# Editing a minibinder against ribulose-phosphate 3-epimerase

The target was ribulose-phosphate 3-epimerase from Treponema pallidum.

Target sequence: MERSFTLAPSLLSADFSALDRALVYLEAHGAQWVHLDVMDGHFVPNLTFGAPVLRCLRSKTHLPFDVHLMVSRPADLIEDFVQAGADFLTFHIEAEVHAHRLIHAIRGRGVKVGISLVPSTPVAALSEVLPFVDLVLVMTVNPGFSGQQMIAHCLSKVSALVQMRTERGYSYMISVDGGIDCRTLPQALDAGADVIVSGSAFFSGTLRSLLCKDSSGA

Starting binder sequence: GPGRLISVAEARRAIAALLGRIGREWKRVRKRLSGEIRRETSAEIKRVARRMAPYLLRRADEGELTAAALAKVLATHRRRFRRIMADALRRQ

Structure prediction before any mutation:
């Protein structure tokens, strides 16, 4: 892989009536992970899908499932998503008062654990759990809908997480989700993002061509 | 060549060869891990194998697995297995 980051296109922007075709498109266009946005209508004002959909998709791709739980009771769902074949299971710090306990429950199942935060939540809210997570997902939009523009101020959280990781010897990956396109991708990478979640810009095809350019000569 | 289609039997042999190599590497690594890290790491290796193998066998059975695609998926997963073990050793 010549890329310095992981591309994780979100199925939220796919045609839900043809998700098997979406997976073929992802693999053909350089996807490294499949990002799966799970919404329960309570944590965010939208509903998407749950473990049954993942079970239908698991054998149709070899790619890791990067599951993002935008749900009010993430602890209730861990077993279902583990059994459905999640490779990363990310829950929101705002949804779980016992985040330390839930992180270790997920790790105990051999699944990579992520922690996410919405735009209004400061990085400081994560400080006690950062040593234990494999991934931190910085939302760069208010979660719940596709097609929003990036809130550029949120990239300061990415930079802060890079600094904390370096200073404290942590090993988590930093993922960004929300409003990533040809204009905002360089900003996210400059801030230090390791994983890029992209929806509509990925499926339109323009982001893919930019991602493959040789950056060594620029 | 790279467009040559891979049979189910050939895919099965290639999968077994990779998993055999990973199994031998895992046998050496697991001795250095605490019980908790060992169990977590073993579970993760199994999850990766369970997504890779059925996918390749399905593509071969459908007549859609090329030699180039097989090589790419196997190389990707070889790196992934080794990263899993390296991460476990760092946690130890």

Every structure and outcome below was computed by a predictive model, not measured in an assay.

## Step 1: Y55T and V73T

Threonine replaced binder Tyr55 and Val73. The tyrosine had hydrogen-bonded to target Glu27 and lain against Lys60, Thr61 and His62; the valine had also touched His62.

The edits had essentially no predicted effect on binding, so the starting design remained the parent sequence. Thr73 still met target His62, but the short Thr55 lost the Glu27 bond and only grazed the surface. New contacts elsewhere may have compensated.

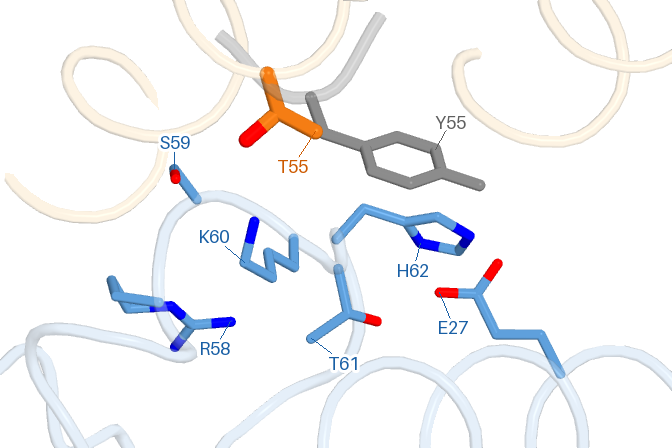
Y55T, with the old side chain gray, the new one orange, and target residues including Glu27, Lys60 and His62 blue. Only one of the repeated predictions is pictured each time, with dashes for its possible hydrogen bonds; the text follows the consensus of the predictions, so the two can differ.

## Step 2: E40Q

Binder Glu40, which had rested against target Arg107 and Gly108, became an uncharged glutamine.

In terms of predicted binding, E40Q left the binder on par with the parent sequence, and it was not kept. Gln40 merely brushed target Arg107 and Gly110, suggesting that the negative charge here was dispensable.

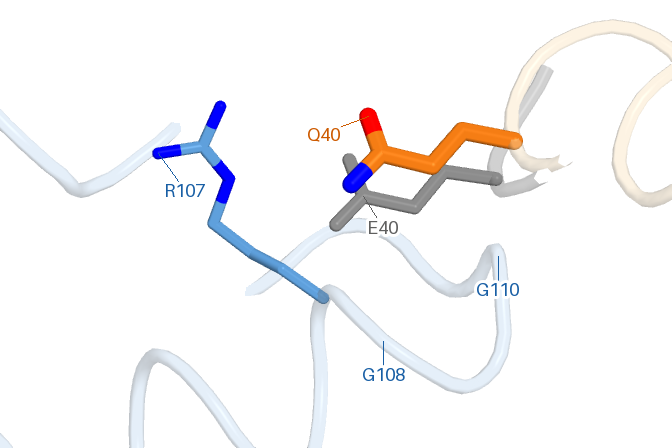
E40Q beside target Arg107, Gly108 and Gly110.

## Step 3: E40H, E44Q and R91E

Three charged binder residues changed. Glu40 had touched target Arg107 and Gly108, Glu44 had formed a salt bridge with target Lys112, and Arg91 had sat near the like-charged target Arg107.

The computed effect on binding, judged against the parent sequence, was a reduction, and the edits were dropped. His40 bonded to the backbone of target Arg107 and Glu91 paired with its charge, but Gln44 touched target Lys112 without a salt bridge. That loss may have outweighed the gains, although it was not tested separately.

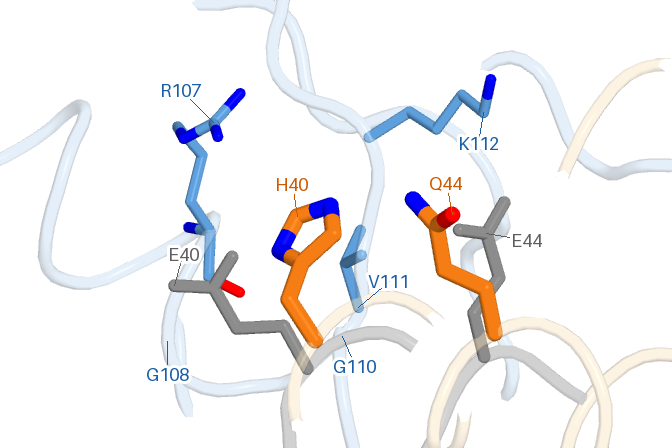
E44Q and E40H near target Arg107, Gly110 and Lys112.

## Step 4: E40Q and R51N

E40Q, beside target Arg107, was combined with asparagine in place of binder Arg51. That arginine had contacted target His62 and Pro64 and formed a salt bridge with target Asp87, while lying against the positive target Arg58.

The pair was predicted to be favorable and entered the parent sequence. Asn51 hydrogen-bonded to target Asp87 and the Gly85 backbone, and binder Arg80 took over the salt bridge. Since E40Q alone had been neutral, R51N probably made the difference, perhaps by relieving repulsion while preserving polar contacts.

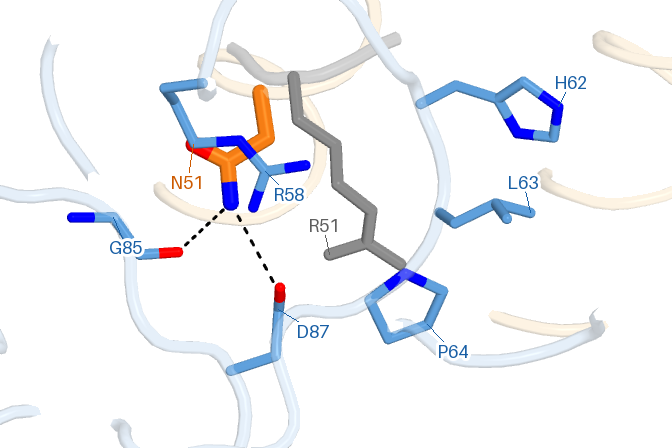
R51N among target Arg58, His62, Gly85 and Asp87.

## Step 5: N51L, R58N and R91Y

Leucine replaced binder Asn51, the partner of target Gly85 and Asp87. Binder Arg58, against target Ser59 and Lys60, became asparagine, and binder Arg91, near target Arg107, became tyrosine.

In modelled binding, these edits made the binder far inferior to the parent sequence, and they were discarded. It could no longer be placed reliably on the target. Leucine cannot supply asparagine's side-chain hydrogen bonds, a plausible cause, but either accompanying edit could have contributed.

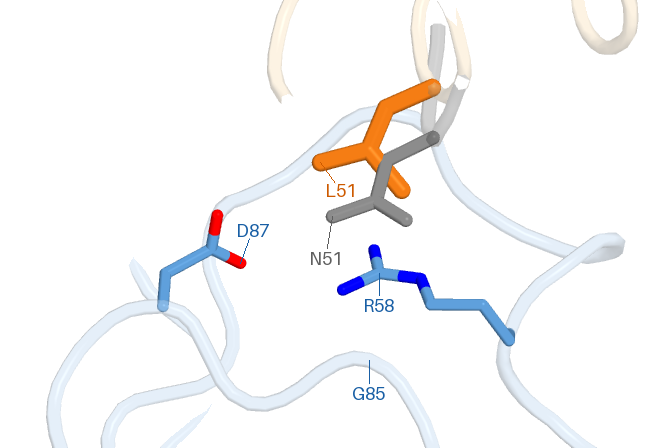
N51L with target Arg58, Gly85 and Asp87.

## Step 6: G3N, Q40E and N51R

Binder Gly3, a loop residue without lasting target contact, became asparagine. Gln40, against target Arg107, and Asn51, bonded to target Gly85 and Asp87, reverted to their starting identities.

The expected effect on binding was a reduction, so the parent sequence stood. Glu40 formed a salt bridge with target Arg107. Arg51 paired with target Asp87 but again approached target Arg58, and binder Arg80 lost its salt bridge. Undoing step 4 seemed a likelier cause than the loop edit.

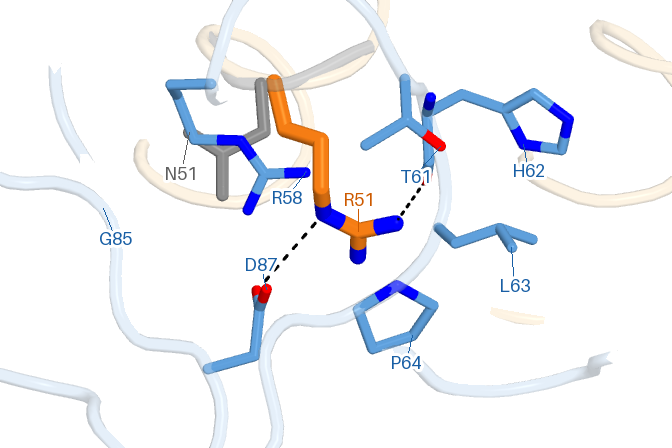
N51R among target Arg58, His62, Pro64 and Asp87.

## Step 7: A43L

Binder Ala43, which had only skimmed target Arg109 and Gly110, became leucine.

A43L was computed to be favorable for binding and joined the parent sequence. Leu43 settled against target Arg109, and binder Gln40 gained contact with target Gly108. Arginine has a hydrocarbon stretch below its charged tip, so the longer nonpolar side chain probably found packing that alanine could scarcely reach.

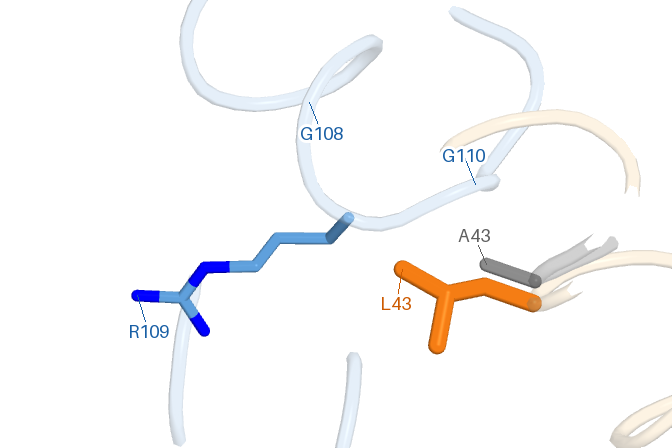
A43L beside target Gly108, Arg109 and Gly110.

## Step 8: R47Y and N51E

Binder Arg47 became tyrosine and Asn51 glutamate. The arginine had bonded to the backbone of target Ala86 and Gly110, touched Val111 and paired with target Asp87; the asparagine had leaned on target Arg58.

The edits made the binder far inferior to the parent sequence in predicted binding, and neither was kept. No dependable arrangement of the complex emerged. Removing a positive charge and adding a negative one near target Asp87 may have been costly, although the two effects could not be separated.

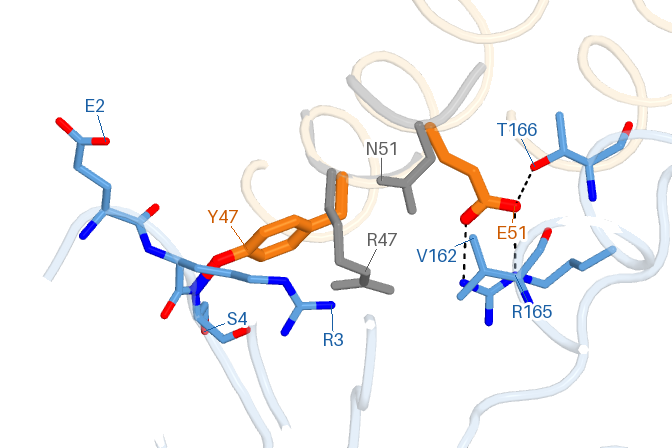
R47Y and N51E, with the old binder laid onto the new pose, near target Glu2, Arg3 and Arg165.

## Step 9: R32E, N51R and H77E

Glutamate replaced binder Arg32, which had no persistent target contact, and His77, which had touched target His62. Asn51, against target Arg58, became arginine.

Judged against the parent sequence, the modelled effect was neutral, and the edits were set aside. Glu77 hydrogen-bonded to target His62, while Arg51 regained its links to target His62 and Asp87 despite the nearby like charge. Any cost of arginine at position 51 thus appeared to depend on the surrounding sequence.

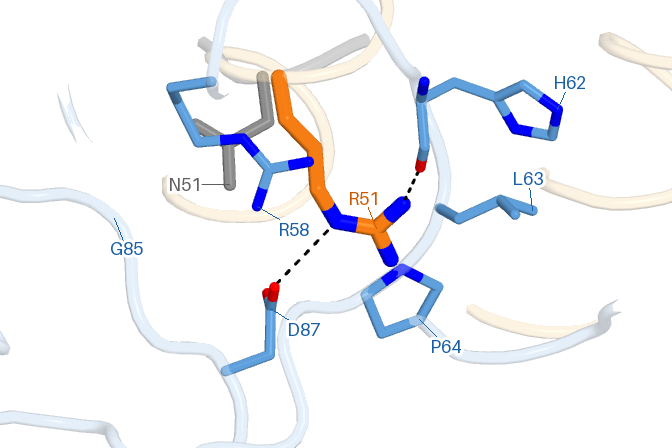
N51R near target Arg58, His62, Leu63 and Asp87.

## Step 10: T76I and R78G

In the binder's third helix, Thr76 became isoleucine and Arg78 glycine. Neither had consistently touched the target.

The pair had no appreciable effect on predicted binding, and the parent sequence was retained. Ile76 just reached target His62, and Gly78 stayed out of the interface. Binder Arg47 switched backbone partners to target Val82 and Arg109 and lost its salt bridge, possibly an even trade.

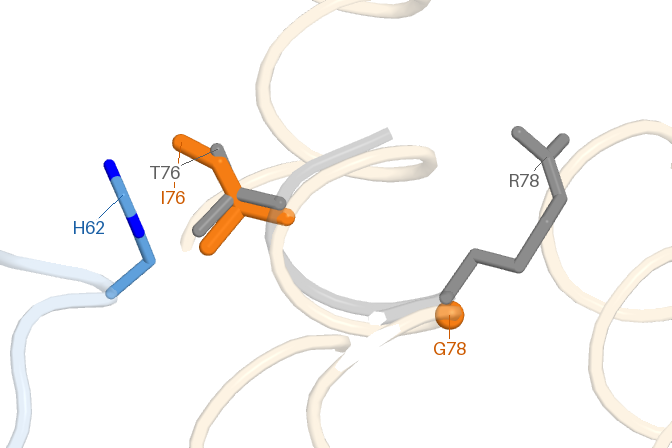
T76I and R78G with target His62.

## Step 11: E44R

Binder Glu44, which had touched target Gly110 and paired with Lys112, was reversed in charge.

In expected binding, E44R made the binder inferior to the parent sequence, and it was rejected. Arg44 bonded to the backbone of target Gly110 and Val111 but placed a positive charge beside Lys112. Exchanging attraction for repulsion was the likely cause, consistent with step 3.

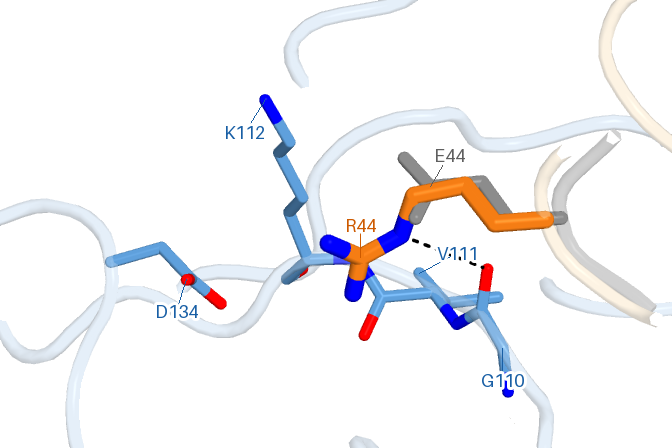
E44R near target Gly110, Val111, Lys112 and Asp134.

## Step 12: T76I

Binder Thr76, which had no regular partner on the target, became isoleucine on its own.

The computed effect on binding was a large reduction, leaving the parent sequence unchanged. The binder's placement became uncertain. The contacts did not explain why an edit tolerated alongside R78G fared so poorly alone.

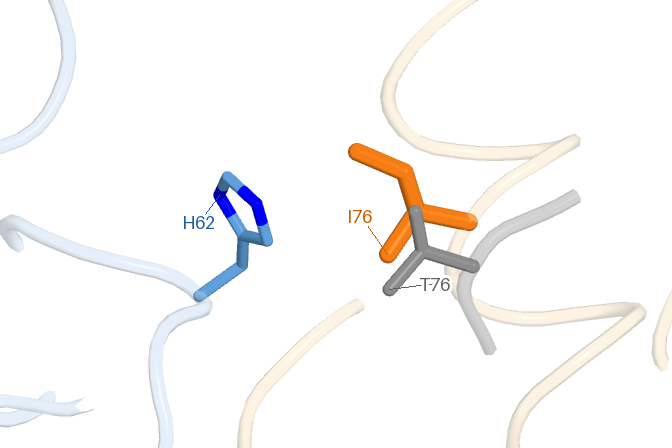
T76I with target His62.

## Step 13: R38A, T76I and R78G

The pair from step 10 was joined by alanine in place of Arg38, in the binder's second helix. None of the three old residues had held a stable target contact.

The combination was predicted to be slightly favorable and became part of the parent sequence. Ile76 brushed target His62, Ala38 and Gly78 found no lasting partners, and binder Asn51 recovered its bond to the target Gly85 backbone. The comparison with step 10 pointed to R38A, but the same contact changes had appeared there, leaving the small gain unexplained.

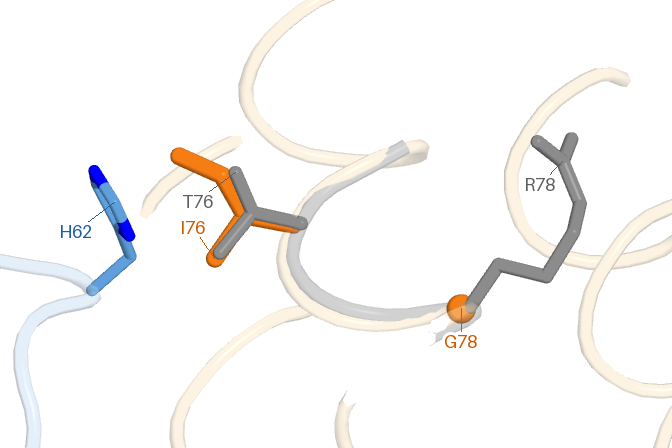
T76I and R78G shown with target His62.

## Step 14: R39Q and D87Q

Glutamine replaced binder Arg39, which had bonded to the backbone of target Gly108, and binder Asp87, which had formed a salt bridge with target Lys112.

The edits left the binder inferior to the parent sequence in modelled binding and were not adopted. Gln39 lost its hold on the target, and Gln87 only grazed target Lys112 and Ser171. Either missing interaction, or both, could have accounted for the decline.

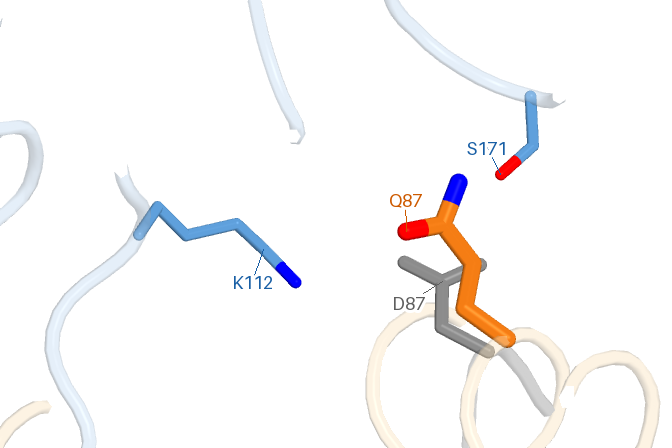
Binder edit D87Q near target Lys112 and Ser171.

## The design with R38A, E40Q, A43L, R51N, T76I and R78G

The best design came from step 13. It was predicted to bind far better than the start, with a confidently modelled interface.

Final binder sequence: GPGRLISVAEARRAIAALLGRIGREWKRVRKRLSGEIARQTSLEIKRVARNMAPYLLRRADEGELTAAALAKVLAIHGRRFRRIMADALRRQ

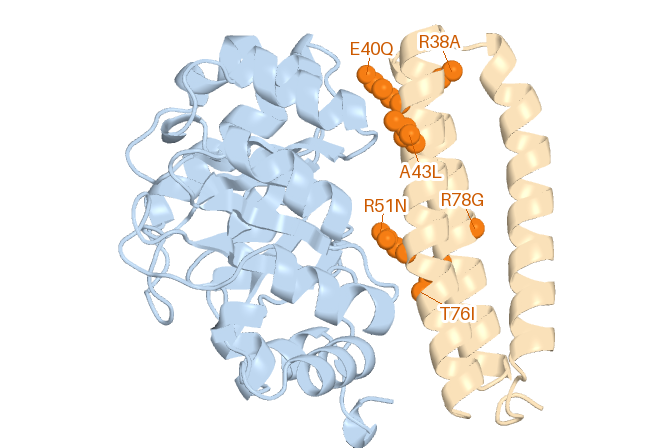
The final complex, with the target pale blue, the binder pale orange and side chains that differ from the start as orange spheres.

## What the predictions favored

The binder's second and third helices carried the interface. The predictions favored leucine over alanine at position 43, against target Arg109, and a small, neutral hydrogen-bonding residue at 51, between the opposite charges of target Arg58 and Asp87. They also favored acidic residues facing target Lys112, most clearly at binder position 44 and probably at 87.

Binder Arg39 and Arg47 supplied hydrogen bonds to the target backbone, Arg80 paired with target Asp87, and Tyr55, Val73 and His77 gathered around target His62. None of these was edited alone, and the last three tolerated substitution in combined edits.

The predictions disfavored a positive charge at binder position 44 and T76I without R78G. They also argued against combinations that put leucine or glutamate at 51 or removed Arg39, Arg47 or the acids facing target Lys112.